# Designing a minibinder for a HicB-like antitoxin domain

The surface this binder covers takes in strands, loops and a helical face, with hydrophobic side chains lying among charged ones. It belongs to a HicB-like antitoxin domain-containing protein from an unclassified Candidatus Melainabacteria organism. All structures and binding effects described here are computed predictions, not measurements.

Target sequence: MKNNKKQKVEEYLDLPYSFIVTPEEDNNKIYYVCRIAELPGCLSHGKTPVEAQKNIKDAMYDWIESALVDGYEIPKPLTESEKRITLRIPGTLETKIKLQAKNENKSLNQFIVDKLRYA

Starting binder, 69 residues: MTPKERMIEAIAEGSVRLLKARRASREATAKPEDLRRAMRSEVEFHGGPSATEADVDVLLRKIAEGLAQ

The two are predicted to dock like this:
């Protein structure tokens, strides 16, 4: 548990997880949330983007360590770099792809990515 | 289980693990309103425009249940 568990956590920290920083607003104040896209619930915040990014490393460590203690399988980073894009699509198309994704037990994002990958 | 239900469950499990770890380390805990805001942000990020306040309510209930164990 000692060195082996700490070393195991650090091996995950070196993997290319997706760090996402977004501005959010609370009562006309801007703050920043940093999150790991592949690790649900793994997030931090700060008054600046740099602060949020510094705080996410500690959150990642705690998230991964706790998961290893409980024997939870830790999601791996995606094999390819993910980029965030914003799409505007017709409402009828959104409805159609949401239904198709649901029928395949996929998130909307995964469904769209799969369709584009094999287009 | 639906993709939304799986998403909420995954967020809840990860959040409970992080919050338990921070409680054990005696770090200051967030106010309830800050937790709800963070979880709304998580639900919106993973669920996109279909995310609702009801989804956040379910998530917060699951987190509370997990912390009570």
């Amino acid at each position: 548990m000692k060195n082996n568990k700490k070393q195991k956590v650090e091996e995950y920290l070196d993997l290319p997880y997706s760090f996402i920083v977004t501005p959010e607003e609370d009562n006309n104040k801007i703050y920043y949330v940093c999150r790991i896209a592949e690790l649900p619930g793994c997030l931090s915040h700060g008054k600046t983007p740099v602060e949020a990014q510094k705080n996410i490393k500690d959150a990642m460590y705690d998230w991964i360590e706790s998961a290893l203690v409980d024997g939870y399988e830790i999601p791996k980073p995606l094999t390819e770099s993910e980029k965030r894009i914003t799409l505007r699509i017709p409402g009828t198309l959104e409805t159609k792809i949401k239904l198709q994704a649901k029928n395949e037990n996929k998130s909307l994002n995964q469904f769209i990515v799969d369709k584009l990958r094999y287009a | 289980m639906t993709p939304k239900e799986r998403m909420i469950e995954a967020i809840a499990e990860g959040s409970v693990r992080l919050l338990k770890a921070r409680r054990a380390s005696r770090e200051a805990t967030a106010k309830p309103e800050d937790l709800r805001r963070a979880m709304r942000s998580e639900v919106e990020f993973h669920g996109g425009p279909s995310a609702t306040e009801a989804d956040v309510d379910v998530l917060l209930r699951k987190i509370a249940e997990g912390l009570a164990q």

The binder's first helix lies against the target's helical face, while its third crosses the strands. Each variant mutates the current lead, the best binder so far, and is compared with it.

## The strands and their edges

Does mutating Pro3 to Glu, Ala24 to Lys and His46 to Tyr weaken the predicted interaction?

Result: No, it tightens, and this variant becomes the current lead. His46 only grazes the target's Ala37 and Pro40, whereas Tyr46 packs against both and hydrogen-bonds to the Ala37 backbone. Binder positions 3 and 24 make no lasting contact before or after. The longer aromatic side chain is the likeliest contributor, although it is not tested alone.

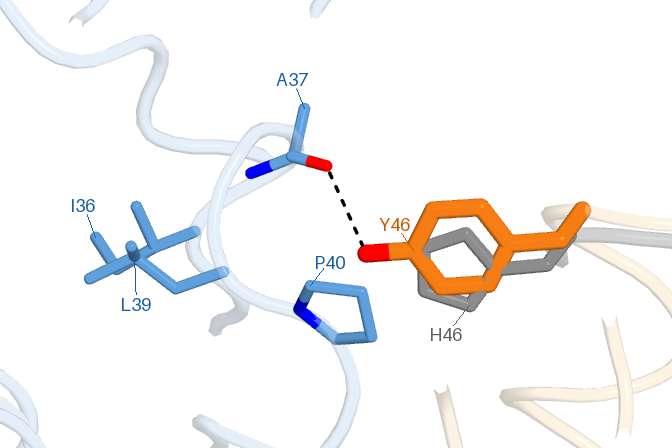
His46 to Tyr near the target's Ala37 and Pro40, with the old side chain gray, the new one orange and target residues blue. The close-ups each come from a single predicted structure, whose polar contacts are dashed; the description keeps to bonds found in a majority of the models.

Can Arg22 to Phe, Arg37 to His and Ser41 to Lys together be regarded as beneficial?

Result: No, they are predicted to be highly detrimental, leaving no reliable binding pose. In the current lead, Arg22 and Arg37 form salt bridges with the target's Asp62 and Asp26, and Ser41 hydrogen-bonds to its Glu24 and Arg35. Disturbing so many polar pairings may be too much, but no single mutation can be blamed.

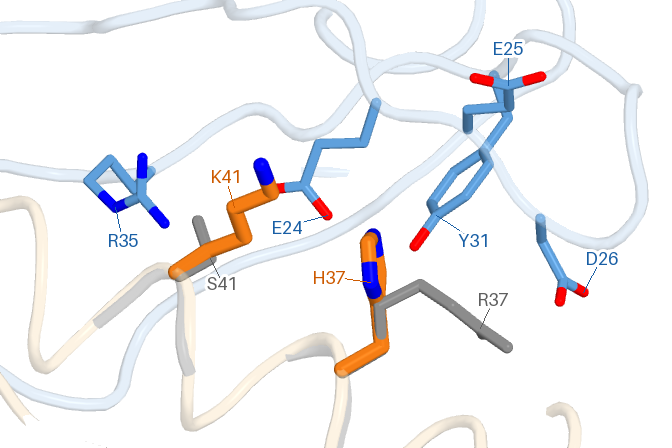
Arg37 to His and Ser41 to Lys, overlaid on the earlier pose near the target's Glu24, Asp26, Tyr31 and Arg35.

## Around the target's Asp62 and Leu43

Does Ala21 to Leu do anything to predicted binding?

Result: Yes, it weakens it greatly. Ala21, in the first helix, rests against the target's Asp62, and with leucine the model cannot place the binder with confidence. The gap between the helices probably cannot hold so long a side chain.

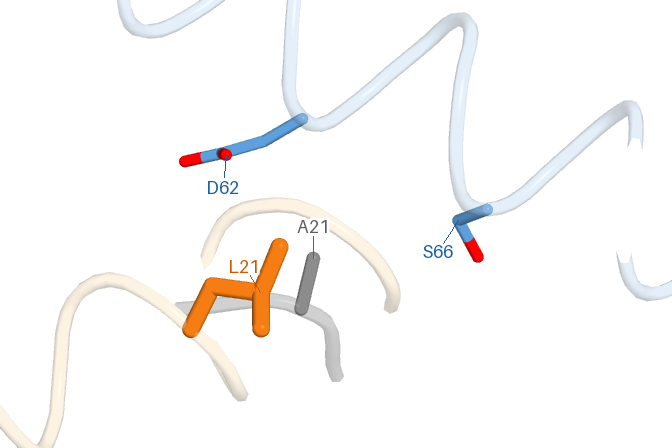
Ala21 to Leu beside the target's Asp62 and Ser66.

With Ala38 to Val, is predicted binding increased, decreased or unchanged?

Result: Decreased. In the third helix, valine turns a glancing contact with the target's Leu43 into real packing, and the binder's Arg37 gains a hydrogen bond to the target's Tyr31. These gains do not explain the decline, though valine's modest helix propensity could contribute.

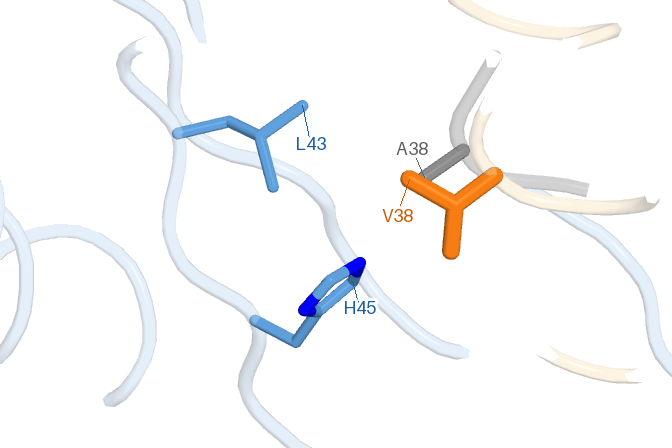
Ala38 to Val near the target's Leu43 and His45.

Does modelled binding survive Ala10 to Pro, Leu18 to Glu and Glu42 to Asp intact?

Result: No, it weakens sharply, and no dependable pose emerges. Ala10 normally packs against the target's Pro40, Leu18 against its Ala59 and Asp62, and Glu42 pairs with its Arg35. Each mutation is suspect: proline disrupts helices, Glu18 brings negative charge toward Asp62, and aspartate has less reach than glutamate.

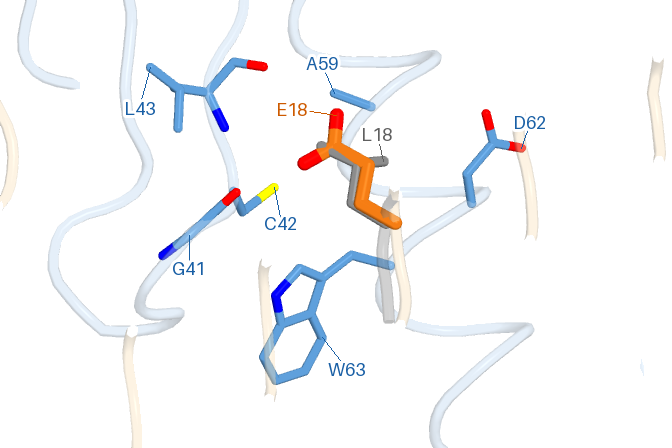
Leu18 to Glu, overlaid on the earlier pose near the target's Ala59, Asp62 and Trp63.

Is Glu42 to Trp expected to weaken the interaction?

Result: Yes, it weakens it. Glu42, in the third helix, forms a salt bridge with the target's Arg35, hydrogen-bonds to its Gly41 backbone and packs against its Leu43. Tryptophan touches more of this loop but gives up both polar bonds. The binder's Phe45 and Tyr46 also lose packing, suggesting that the bulky ring displaces its neighbours.

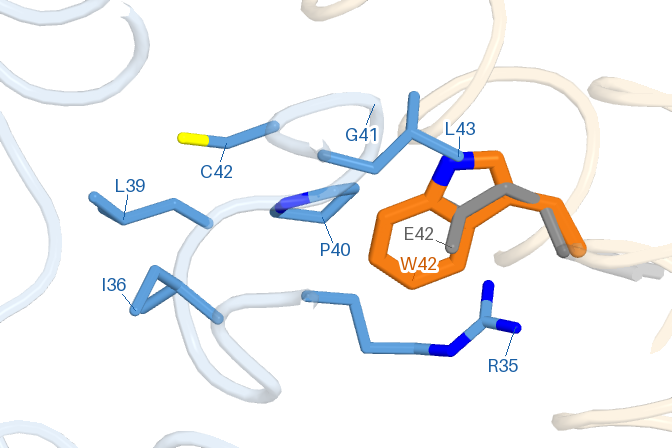
Glu42 to Trp near the target's Arg35, Pro40, Gly41 and Leu43.

## The patch around the target's Ala37 and Pro40

Can Arg23 to Met, Lys24 to Ala and Tyr46 to His be considered helpful?

Result: No, the prediction is that they are detrimental. Binder positions 23 and 24 have no stable target contact in either design. Histidine at 46 loses the backbone hydrogen bond and only brushes the target's Ala37 and Pro40. This supports a role for tyrosine without isolating it.

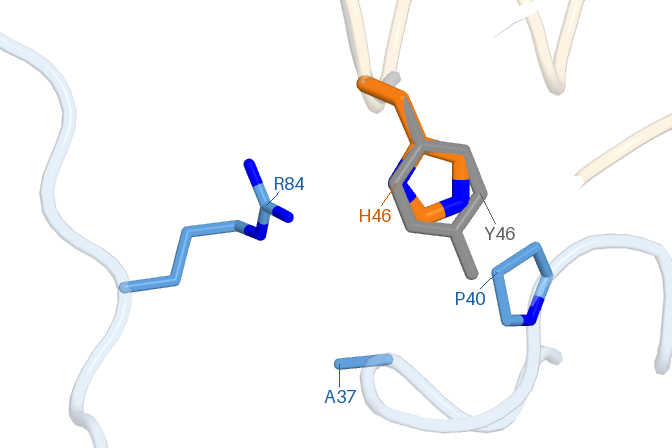
Tyr46 to His near the target's Ala37 and Pro40, with the old binder overlaid on the new pose.

Do Ala10 to Glu, Ile11 to Leu and Tyr46 to Arg affect predicted binding at all?

Result: Not really, the combination is about neutral, and the current lead stays. Glu10 keeps alanine's packing against the target's Pro40, and Leu11 settles against it too. Arg46 gives up tyrosine's packing but hydrogen-bonds to the backbone of the target's Ile36 and Ala37, while the binder's Phe45 loses its packing on Ala37. Gains and losses may cancel.

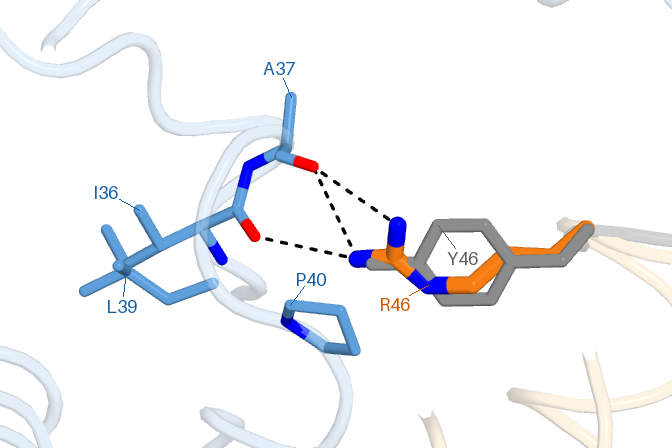
Tyr46 to Arg near the target's Ile36 and Ala37, with the old binder overlaid on the new pose.

Do Asp34 to Glu, Arg37 to Val and Tyr46 to Lys raise predicted binding, lower it or leave it unchanged?

Result: They lower it. Val37 still packs against the target's Asp26 and Tyr31 but cannot form arginine's salt bridge. Lys46 keeps the backbone hydrogen bond and Pro40 contact, losing the packing on Ala37, and Glu34 merely skims the target. The missing charge pair is a plausible cause, which new packing by the binder's Met39 and Ser41 apparently fails to offset.

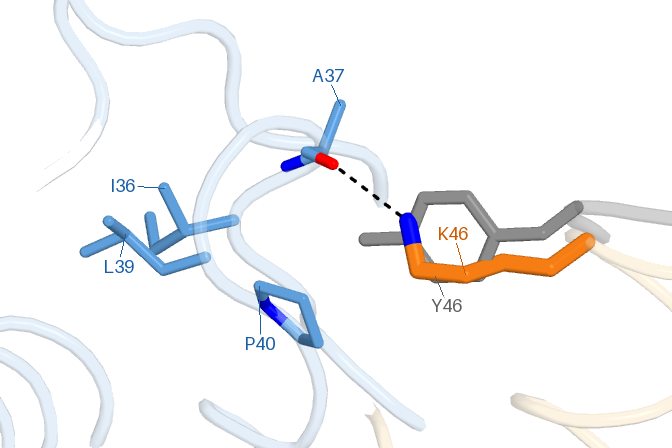
Tyr46 to Lys near the target's Ala37 and Pro40.

Does modelled binding withstand Ile11 to Met, Glu42 to Gly and Phe45 to Met?

Result: No, it falls steeply, with no trustworthy pose. Ile11 has little contact to lose, but glycine removes Glu42's polar bonds and tends to loosen a helix. Methionine replaces the ring that Phe45 lays across the target's Ile20, Arg35 and Ala37. Either loss could matter.

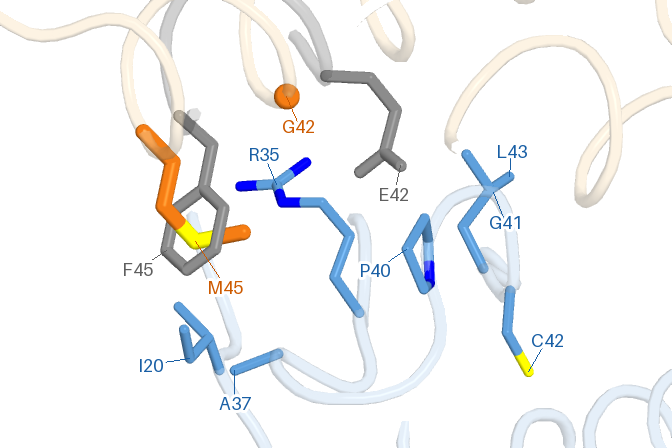
Phe45 to Met and Glu42 to Gly near the target's Ile20, Arg35, Ala37 and Gly41.

## The target's helical face

Do Gly14 to Tyr, Arg17 to Tyr and Ala21 to Asn weaken the predicted interaction?

Result: Yes, severely, and the binder's placement becomes uncertain. Gly14 sits close enough for its backbone to hydrogen-bond to the target's Trp63, so a ring there probably clashes. Arg17's contacts with the target's Trp63, Ser66, Ala67 and Tyr72 are also at stake, as is Ala21's fit against Asp62.

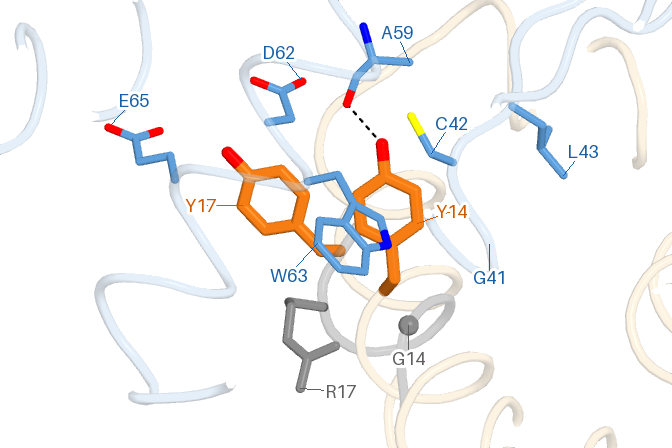
Gly14 to Tyr and Arg17 to Tyr near the target's Leu43, Asp62 and Trp63.

Can Arg22 to Glu, Ala38 to Val and Tyr46 to Phe be regarded as an advantage?

Result: No, they are predicted to be very harmful and yield no convincing pose. Glu22 would face the target's Asp62 with like charge, and Phe46 lacks the hydroxyl for tyrosine's backbone hydrogen bond. Val38 is unfavorable alone, but less so than this, which suggests the other mutations add to the damage.

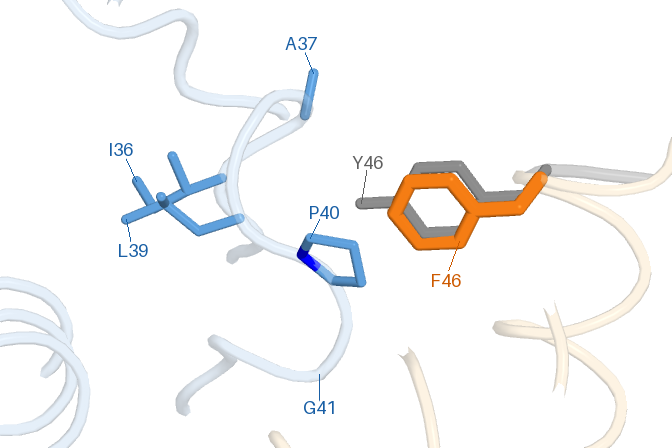
Tyr46 to Phe near the target's Ala37 and Pro40.

Does Ala21 to Val make any difference to predicted binding?

Result: Not really, it is neutral, and the current lead keeps alanine. Valine packs against the target's Asp62 just as alanine does. Given the leucine result, the site seems to accept a compact side chain without rewarding added bulk.

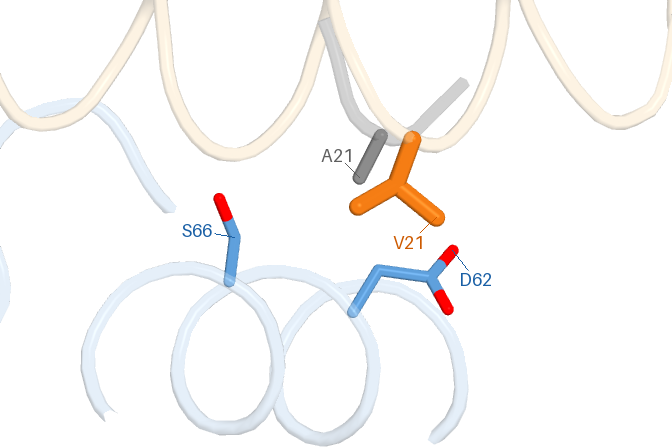
Ala21 to Val beside the target's Asp62 and Ser66.

Is predicted binding increased, decreased or unchanged by Leu18 to Phe?

Result: Decreased. Phenylalanine keeps leucine's contacts with the target's Ala59 and Asp62, but the binder's Ala10 loses its packing against the target's Pro40. The larger ring may nudge the first helix out of position.

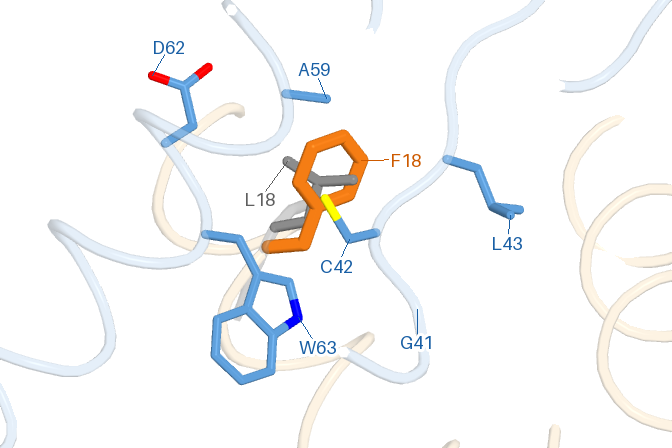
Leu18 to Phe near the target's Ala59, Asp62 and Trp63.

Does modelled binding survive Arg22 to Asn intact?

Result: Yes, and it improves greatly, making this variant the current lead. In the loop after the first helix, asparagine trades the salt bridge with the target's Asp62 for a hydrogen bond and packing against it. The binder's Leu18 now packs against the target's Trp63, and its Lys24 hydrogen-bonds to the target's Asn55. The shorter side chain probably lets this region seat more closely.

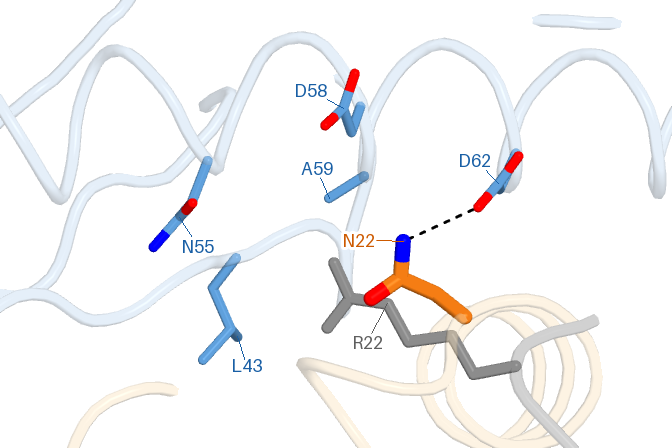
Arg22 to Asn near the target's Asn55, Ala59 and Asp62.

Is Leu18 to Lys predicted to weaken the interaction?

Result: Yes, greatly. Lysine hydrogen-bonds to the backbone of the target's Gly41 and Leu43 but abandons leucine's packing against Ala59 and Trp63. The binder's Lys24 swaps its bond to the target's Asn55 for a salt bridge with Asp58. These polar contacts apparently cannot repay the cost of putting a charge in a hydrophobic site.

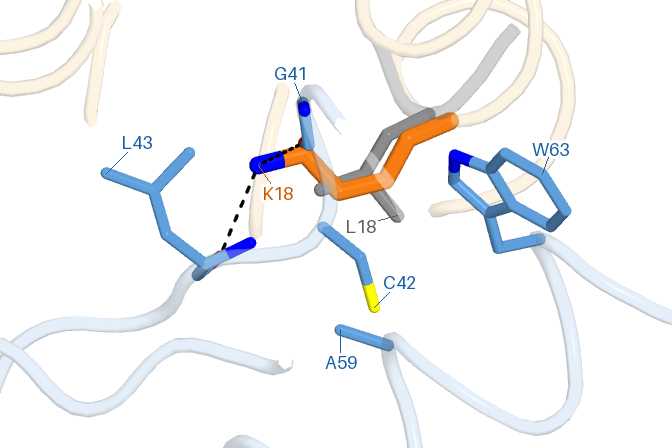
Leu18 to Lys near the target's Gly41, Leu43, Ala59 and Trp63.

## What this target wants

The best design carries Pro3 to Glu, Arg22 to Asn, Ala24 to Lys and His46 to Tyr. It is predicted to bind far better than the starting binder, with a confidently modelled interface.

Final sequence: MTEKERMIEAIAEGSVRLLKANRKSREATAKPEDLRRAMRSEVEFYGGPSATEADVDVLLRKIAEGLAQ

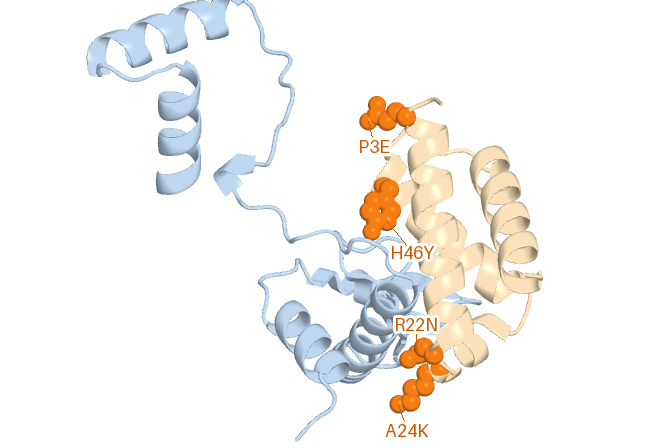
The final complex, with the target pale blue, the binder pale orange and side chains that differ from the start as orange spheres.

Against the target's helical face, the predictions favor leucine at binder position 18, a compact alanine or valine at 21, and asparagine at 22 to engage Asp62. Gly14 and Arg17 contact the target's Trp63 and seem worth keeping, although they are only mutated together.

Across the strands, they favor Glu42 paired with the target's Arg35. Evidence from combined mutations also supports Arg37 facing the target's Asp26, a small polar Ser41, and an aromatic Phe45. Position 46 appears to want a long side chain that can hydrogen-bond to the target's backbone: tyrosine is carried forward, and arginine is tolerated in one combination.

The predictions argue against lysine or phenylalanine at binder position 18, leucine at 21, valine at 38 and tryptophan at 42. Added contacts can accompany weaker predicted binding, especially when they cost hydrophobic packing or a well-placed polar bond.